# Mutating a minibinder against the pseudouridine synthase RluA

The starting design is a 64-residue minibinder that rests two helices and their neighbouring loops on the dual-specificity RNA pseudouridine synthase RluA from Litorimonas.

Starting design: LKDFKIKKYLNEDEFHEFVLFVMKYNKENGWNEKDSDSEEYKKAYRKRGKELLVEFVELLKKLR

Target, possibly one domain of the enzyme: MYSLPVYDRPFSYTPPQTPLIIIAENESYILVDKPAGLLSVPGKTEPDCMESRVKDYCSDALTIHRLDMATSGLMIFAKTKAAQRHLGLQFEKRQLKKTYLADITGLPSEPSGRVNLPIWTDWPNRPRQMIDFDKGRRAVTDWTVIQADITRHKARISLHPITGRSHQLRLHMACLGHAILGDRLYASDTVYNQSHRLNLHAHALSFREPDGGAWVTYQADCPF

Predicted complex (target, then binder):
């Protein structure tokens, strides 16, 4: 076995029924705090998602990017097509800054590091991703230890994805042997069962405002 | 290599060691500083990834 194990865990979509949390809003965008367990966009048979809830609040809202269903934290929606184009370009060209917080199994031997490993979809086991040096796209993640818990053999880290590949942070940390607690796809049973959720949160987002181009930073408090 | 996917050559512990091996190489050889989606970069990265796997597998054989 040359990659992470493939787990067969039953799944049923039971999204949280929590109120919509708006972090910031203006004429160009709405910034929300997505709860863990809620899809970003509609599934084939699952209409309840962050997109639909935001559109119930503001019918003109336009989706720009996604978080994994299991990931909580900041998502930004545009209120105009011009704002969608402006913000969308920043995601596409990696001109914005994302900071995630995570709890991982184990204690890294270094205080920080960079994972640069190419990612491709594991099509037989989708939506699972894998490291693939043949077909994989460049994927780069910076990590820093914030706090080590020696007694519980776990750590709090910050994560800065330089690229935005599917499951990138989850897969990269799992490849280091430091899987994120509660990860349904990439963690062993022991690590998976250490949390009731994926301990990954989109904590901070910095970008250029569509109107005027000012550099702004927003935060959402980490719920774990 | 008939099947380039590294999962055929390494157990889980060896896979984690290979990841550390690649990360060290990337840091020491400037692969972390380039931000490129060019086809030239992709070809070079794939070629070097294959070469690193071969080197790592040969190292494992020497230890056994």
């Amino acid at each position: 076995m040359y990659s992470l194990p493939v787990y067969d865990r039953p799944f049923s979509y039971t999204p949280p029924q929590t109120p919509l949390i708006i972090i910031a809003e203006n004429e160009s965008y709405i910034l929300v705090d997505k709860p863990a367990g809620l899809l970003s966009v509609p599934g084939k048979t699952e209409p309840d998602c962050m997109e639909s809830r935001v559109k119930d609040y503001c019918s003109d809202a336009l989706t720009i990017h996604r978080l994994d269903m299991a990931t909580s934290g900041l998502m930004i929606f545009a209120k105009t097509k011009a704002a969608q184009r402006h913000l969308g370009l920043q995601f596409e060209k990696r001109q914005l800054k994302k900071t995630y917080l995570a709890d991982i199994t184990g204690l890294p031997s270094e205080p920080s590091g960079r994972v640069n490993l190419p990612i491709w979809t594991d099509w037989p086991n989708r939506p699972r991703q894998m490291i693939d040096f043949d077909k994989g796209r460049r994927a780069v993640t910076d990590w820093t230890v914030i706090q080590a818990d020696i007694t519980r053999h776990k750590a709090r880290i910050s994560l800065h994805p330089i690229t935005g590949r599917s499951h990138q942070l989850r897969l990269h940390m799992a490849c280091l042997g430091h899987a994120i607690l509660g990860d349904r796809l990439y963690a062993s049973d022991t690590v998976y069962n250490q949390s009731h959720r994926l301990n990954l949160h989109a904590h901070a987002l910095s970008f250029r405002e569509p109107d005027g181009g000012a550099w702004v930073t927003y935060q959402a408090d980490c719920p774990f | 290599l008939k099947d380039f996917k590294i999962k055929k050559y390494l157990n889980e512990d060896e896979f984690h060691e290979f990841v550390l091996f690649v990360m060290k190489y990337n840091k020491e050889n400037g692969w972390n500083e380039k931000d490129s989606d060019s086809e030239e970069y992709k070809k070079a990265y794939r070629k070097r990834g294959k070469e690193l796997l071969v080197e790592f597998v040969e190292l494992l054989k020497k230890l056994r």

On the binder's first helix, Phe15, Phe18, Val19 and Met23 cover a largely nonpolar target surface that includes Val115, Leu117, Phe133, Cys175 and Leu176. Its central loop faces several target arginines, and its second helix meets target Asn116, Pro118 and Asp134.

All complexes here are computed models, and the binding outcomes are predictions drawn from them, not measurements. Each round mutates the parent, meaning the best design so far.

## Round 1: Phe4Ile + Asn32Ser + Ser36Asp

In the binder's loops, Phe4 lies against target Phe133 and Asp134, Asn32 hydrogen-bonds to target Arg114 and Asn116, and Ser36 grazes target Arg138. What happens when all three change?

The combination is predicted to be severely damaging, and no reliable pose emerges. The smaller residues at 4 and 32 may give up useful contacts, but the three effects cannot be separated.

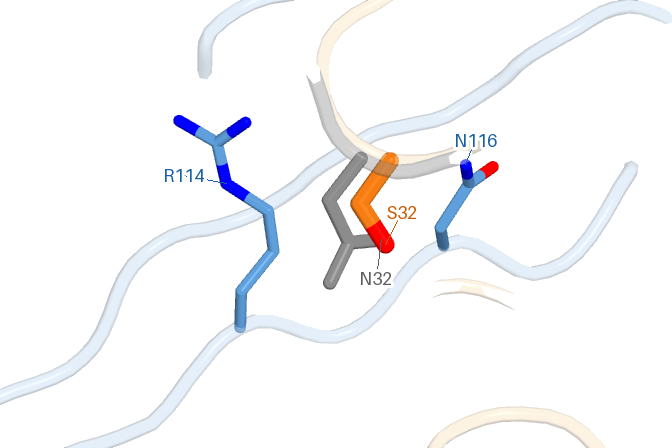
Asn32Ser beside target Arg114 and Asn116, with the old side chain gray, the new one orange and target residues blue. These views use one predicted model apiece and draw its polar contacts as dashes; the description keeps to bonds found in a majority of the models.

## Round 2: Tyr41Lys

Tyr41, on the binder's second helix, leans on target Arg138. How does lysine fare there?

It is predicted to be beneficial, and this design becomes the parent. Lys41 has no lasting target contact, but binder Val19, Glu33 and Lys50 now reach target Leu176, Arg138 and Phe133, respectively, while binder Asn26 and Asn32 each lose a hydrogen bond. The benefit may be indirect; the contacts do not clearly explain it.

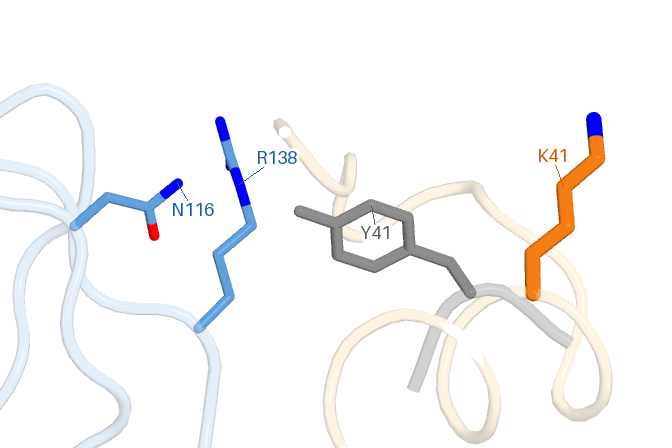
Tyr41Lys with target Asn116 and Arg138.

## Round 3: Phe4Tyr + Met23Glu

Binder Phe4 now only brushes target Met1 and Asp134, while Met23 nestles against target Gly113, Arg114, Val115, Trp143 and Leu176. What comes of making both more polar?

The pair is predicted to be deleterious and is dropped. Tyr4 finds no steady partner. Glu23 hydrogen-bonds to the backbone of target Arg114 but leaves Val115, Trp143 and Leu176. Lost packing might contribute, though either mutation could be responsible.

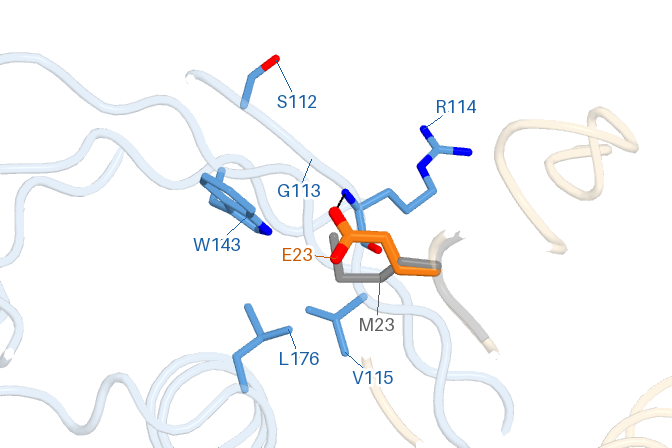
Met23Glu among target Gly113, Arg114, Val115, Trp143 and Leu176.

## Round 4: Asp35Glu

Asp35, in the binder's central loop, forms a salt bridge with target Arg94. Does one extra methylene group matter?

Although it keeps the charge, the mutation is predicted to be strongly deleterious, and the binder cannot be placed with confidence. The loop may depend on aspartate's shorter reach, for its own shape or for the geometry of the salt bridge.

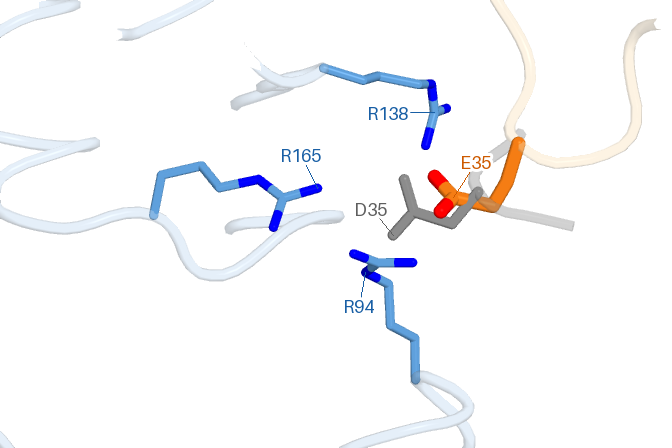
Asp35Glu with target Arg94, Arg138 and Arg165.

## Round 5: Phe4Tyr + Lys41Tyr

Binder Phe4 skims target Met1 and Asp134, and Lys41 has no regular partner. What do tyrosines at both positions do?

Together they are predicted to be damaging, so the parent stays. The binder shifts, leaving Tyr4 without a steady contact and Tyr41 just touching target Arg138. Two contacts gained in round 2 disappear, which suggests that restoring Tyr41 partly undoes that rearrangement.

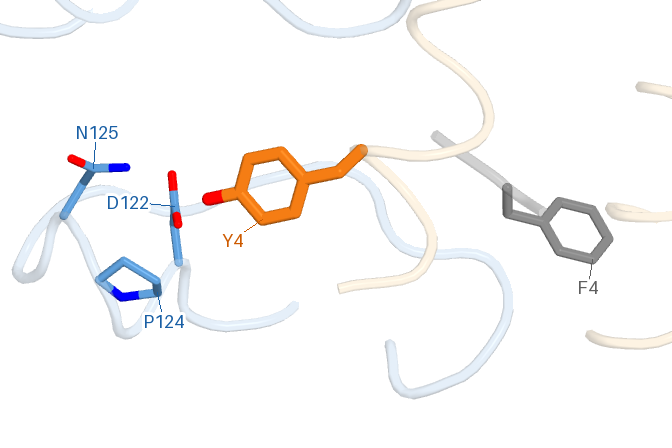
Phe4Tyr with target Asp122, Pro124 and Asn125, the old binder overlaid on the new pose.

## Round 6: Phe18Glu

From the binder's first helix, Phe18 presses against target Phe133. How does a carboxylate compare with the ring?

Glutamate is predicted to be highly damaging, with no dependable pose. It probably removes aromatic packing and puts a charge where shedding water is costly.

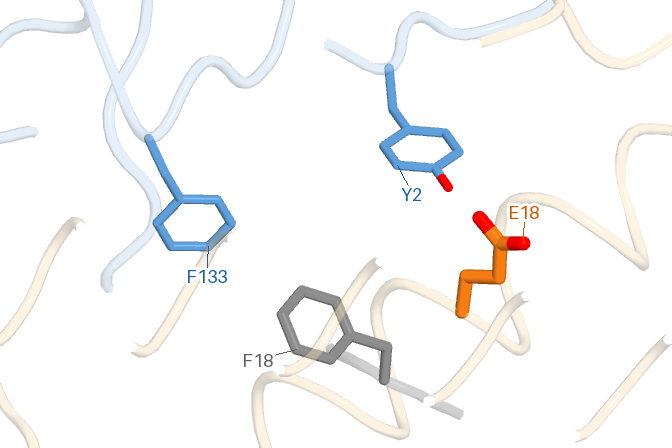
Phe18Glu beside target Tyr2 and Phe133.

## Round 7: Phe4Tyr + Asn32Asp

Both binder loop residues make only glancing contacts, Phe4 with target Met1 and Asp134, and Asn32 with target Arg114 and Asn116. What follows from adding a hydroxyl and a negative charge?

The result is predicted to be deleterious and is not kept. In a shifted pose, Asp32 hydrogen-bonds to target Asn116 and, through its own backbone, to target Arg114. However, Tyr4 holds nothing steadily, binder Ile6 loses its packing with target Met1, and binder Val19 leaves target Leu176. These losses may outweigh the new bonds.

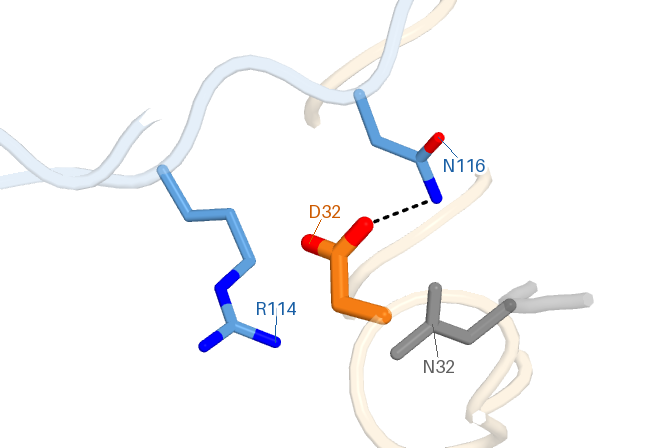
Asn32Asp with target Arg114 and Asn116, the old binder overlaid on the new pose.

## Round 8: Lys34Leu + Tyr45Asp

Lys34 in the binder's loop grazes target Arg138. Tyr45, on the second helix, lies against that arginine and hydrogen-bonds to target Asn116. How do leucine and aspartate serve instead?

This pairing is predicted to be severely deleterious. The pose moves, and Leu34 meets target Arg138 and Val140, but Asp45 keeps only a faint contact with the arginine. Losing tyrosine's ring and reach is a plausible cause, though it is not tested alone.

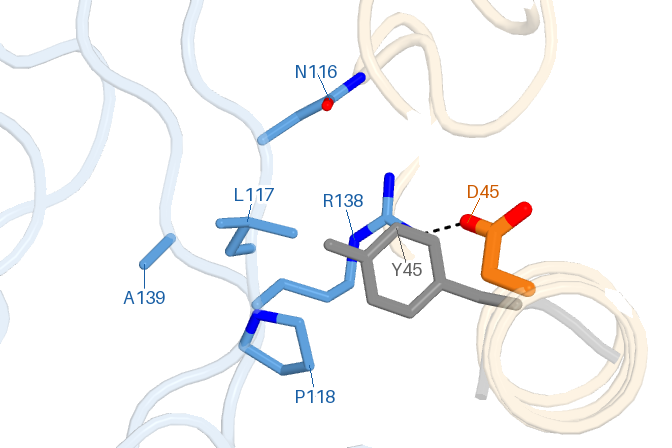
Tyr45Asp with target Asn116, Leu117, Pro118 and Arg138.

## Round 9: Phe4Tyr + Lys5Asp + Asn32Asp

Binder Phe4 and Lys5 lightly touch target Met1, as Asn32 does target Arg114 and Asn116. What happens when a charge reversal at loop position 5 joins the mutations of round 7?

The trio is predicted to be advantageous, and all three enter the parent. Tyr4 forms a backbone-to-backbone hydrogen bond with target Met1, and Asp32 bonds to target Arg114 and Asn116. Comparison with round 7 shows that Lys5Asp makes the difference in this background. Asp5 still hardly touches the target, so it may act through electrostatics or loop shape.

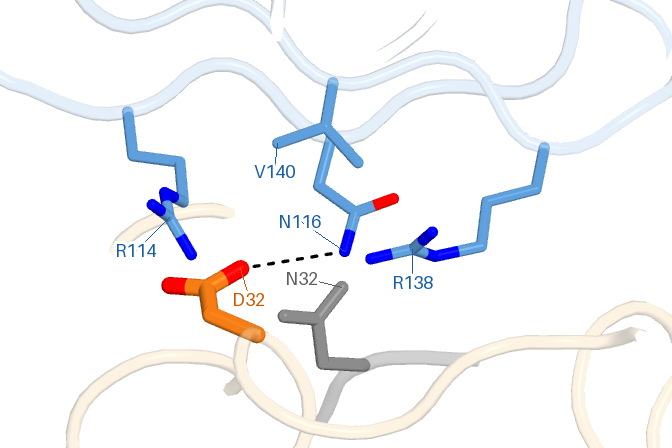
Asn32Asp with target Arg114, Asn116, Arg138 and Val140.

## Round 10: Met23Glu

Met23, on the binder's first helix, contacts target Gly113, Arg114, Val115 and Leu176. What does glutamate do on its own?

The mutation is predicted to be neutral, and the parent is unchanged. Glu23 trades packing with target Val115 and Leu176 for hydrogen bonds to target Trp143 and the Arg114 backbone, while binder Asp32 loses its bonds. Gains and losses appear to cancel.

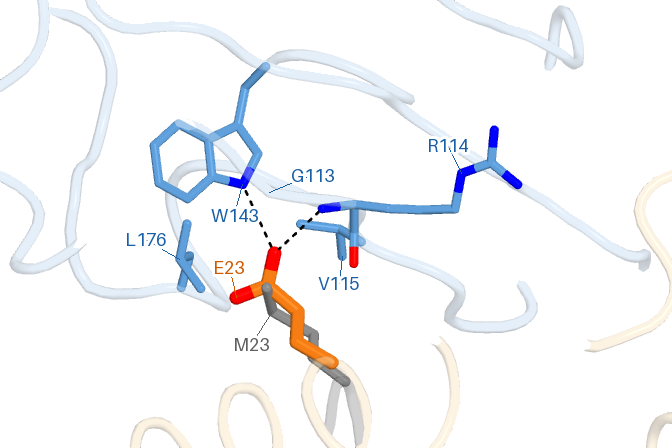
Met23Glu with target Gly113, Arg114, Val115, Trp143 and Leu176.

## Round 11: Met23Glu + Lys42Gln

Binder Met23 still covers the patch around target Val115, while Lys42 on the second helix has no stable contact. What if both change?

Now the design is predicted to be beneficial, and both mutations carry forward. Glu23 again bonds to the backbone of target Arg114. Gln42 lies against target Arg137 and hydrogen-bonds to the backbone of target Arg138. Set beside round 10, this credits Lys42Gln, at least with Glu23 present. A neutral amide probably approaches these arginines more easily than a positive lysine.

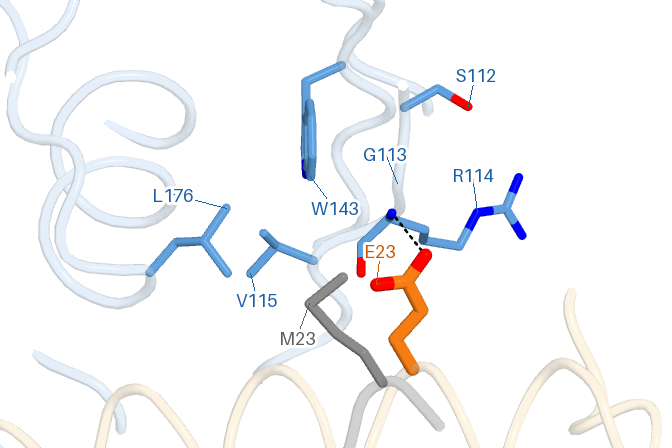
Met23Glu near target Ser112, Gly113, Arg114, Val115, Trp143 and Leu176.

## Round 12: Leu20Lys + Lys41Tyr

Leu20, on the binder's first helix, rests on target Leu176, and binder Lys41 remains unengaged. How does the interface respond to replacing them?

The pair is predicted to be tolerated, with no gain, and is not adopted. Lys20 only skims target Ser109 and Leu176, while Tyr41 returns to target Arg138. Each effect may be small here, or the two may offset each other.

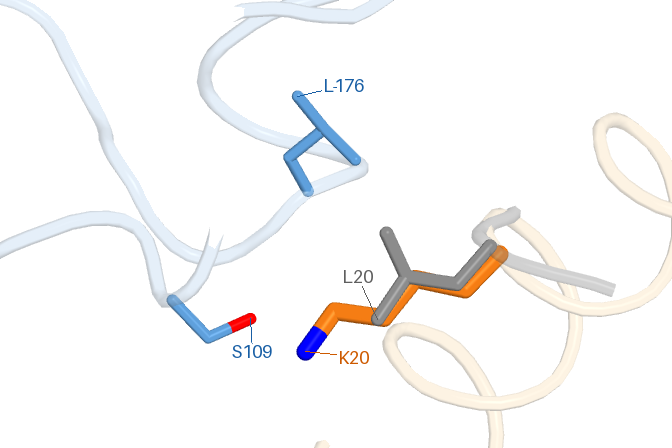
Leu20Lys beside target Ser109 and Leu176.

## Round 13: Val19Arg

Val19, on the binder's first helix, sits among target Val115, Leu117, Cys175 and Leu176. What does arginine do in its place?

Arginine is predicted to be very damaging. It ends up loosely touching target Ser109, Leu176 and His178, the binder shifts, and its backbone bonds to target Met1 break. This nonpolar hollow probably cannot house a long, charged side chain.

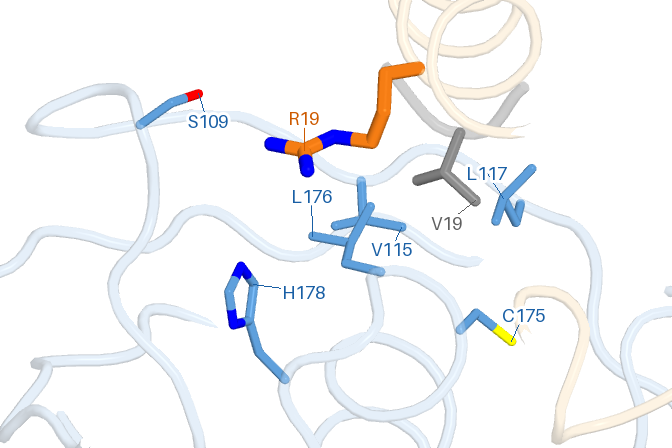
Val19Arg among target Val115, Leu117, Cys175, Leu176 and His178.

## Round 14: Lys7Ile + Tyr45Leu + Arg46Gln

Lys7, in the binder's opening loop, contacts target Tyr2 and Ser3. On the second helix, Tyr45 hydrogen-bonds to target Asn116 and Leu117, and Arg46 to the target backbone at Asp134 and Gly136. What results from replacing all three?

The set is predicted to be strongly deleterious. Ile7 touches target Ser3 without a hydrogen bond, and Leu45 disengages, although Gln46 bonds to the backbone of target Phe133 and Gly136. As in round 8, the loss of Tyr45 is a suspect but is not isolated.

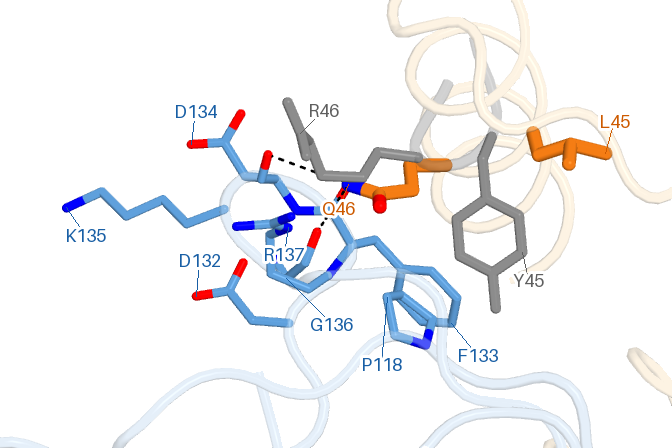
Arg46Gln and Tyr45Leu with target Pro118, Phe133, Asp134 and Gly136.

## Round 15: Glu12Ala + His16Arg + Arg46Ile

On the binder's first helix, Glu12 brushes target Tyr2 and His16 covers target Cys175 through Gly177. Binder Arg46 runs along target Phe133 through Gly136. How do these replacements fare?

Collectively they are predicted to be damaging. Ala12 remains marginal, Arg16 keeps only target Leu176, and Ile46 packs without hydrogen bonds. Binder Lys50 also loses its salt bridge to target Asp134. A looser hold on either patch could explain the result.

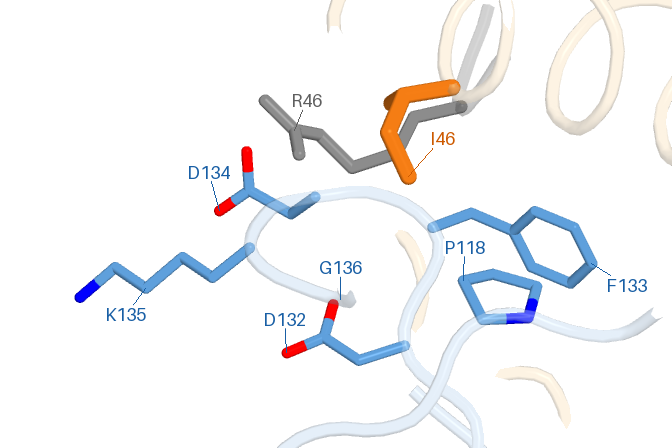
Arg46Ile with target Pro118, Phe133, Asp134 and Gly136.

## Round 16: Glu23Ala

Binder Glu23 touches target Gly113 and hydrogen-bonds to the backbone of target Arg114. What is the effect of trimming it to a methyl group?

Alanine is predicted to be neutral, and the parent keeps glutamate. Ala23 scarcely reaches target Arg114, while binder Asn26 gains a hydrogen bond to target Asn116. With round 10, this suggests that position 23 is permissive.

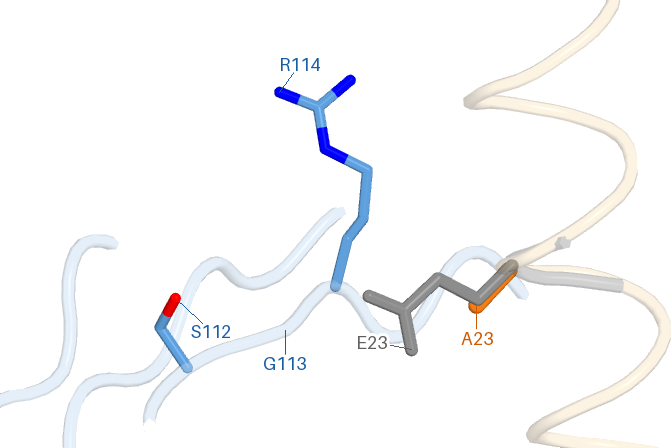
Glu23Ala beside target Ser112, Gly113 and Arg114.

## Round 17: Glu39Leu + Tyr45Trp + Lys50Glu

On the binder's second helix, Glu39 and Lys50 form salt bridges with target Arg137 and Asp134, respectively, and Tyr45 bonds to target Asn116 and Leu117. What happens when the charges and the ring change together?

The mutations are predicted to be severely damaging. Leu39 and Glu50 lose steady contact, and Trp45 lies against target Asn116 and Phe133 without tyrosine's hydrogen bonds. Any of these losses may matter, and target Asp134 may also repel the new glutamate.

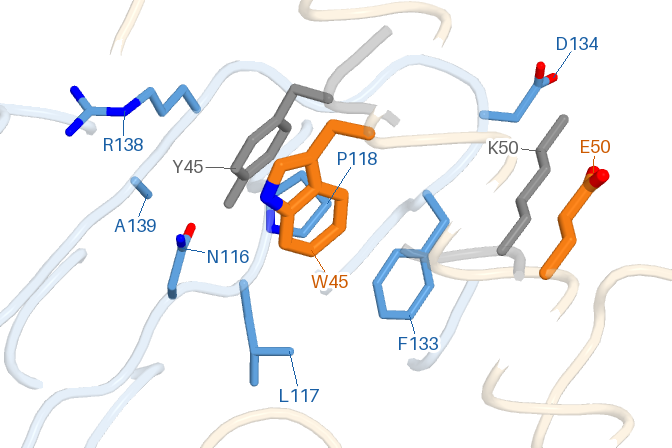
Tyr45Trp and Lys50Glu with target Asn116, Leu117, Phe133 and Asp134.

## Phe4Tyr + Lys5Asp + Met23Glu + Asn32Asp + Tyr41Lys + Lys42Gln

The best design overall comes from round 11. Together its mutations are predicted to be highly advantageous relative to the start, and its interface is modelled with confidence.

Final design: LKDYDIKKYLNEDEFHEFVLFVEKYNKENGWDEKDSDSEEKQKAYRKRGKELLVEFVELLKKLR

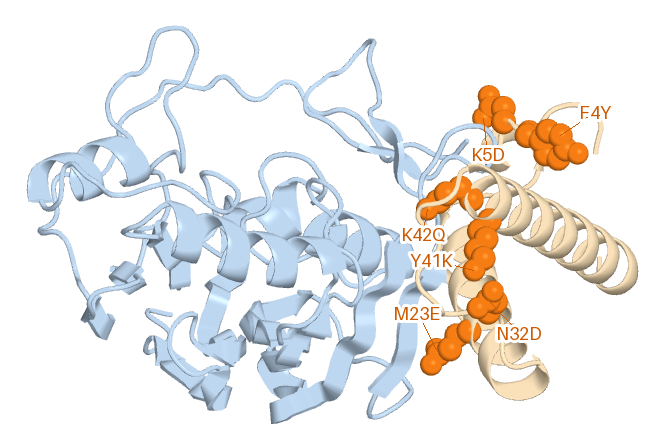
The final complex, with the target pale blue, the binder pale orange and side chains that differ from the start as orange spheres.

## What this target wants from a binder

On the binder's first helix, the predictions favor an aromatic residue at 18 against target Phe133 and a compact hydrophobic one at 19 among target Val115, Leu117, Cys175 and Leu176. Position 23 is freer, accepting methionine, glutamate or alanine.

Facing the target's arginines, they favor aspartate at binder position 35 and neutral glutamine at 42. Aspartate at 5 helps alongside Tyr4 and Asp32, while the benefit of Lys41 may depend on context.

On the second helix, they favor keeping Tyr45 against target Asn116, and positive Arg46 and Lys50 beside target Asp134, although this evidence comes from combined mutations. The changes to avoid, by these predictions, are adding charge at 18 or 19, lengthening Asp35, and stripping the second helix of its hydrogen bonds and salt bridges.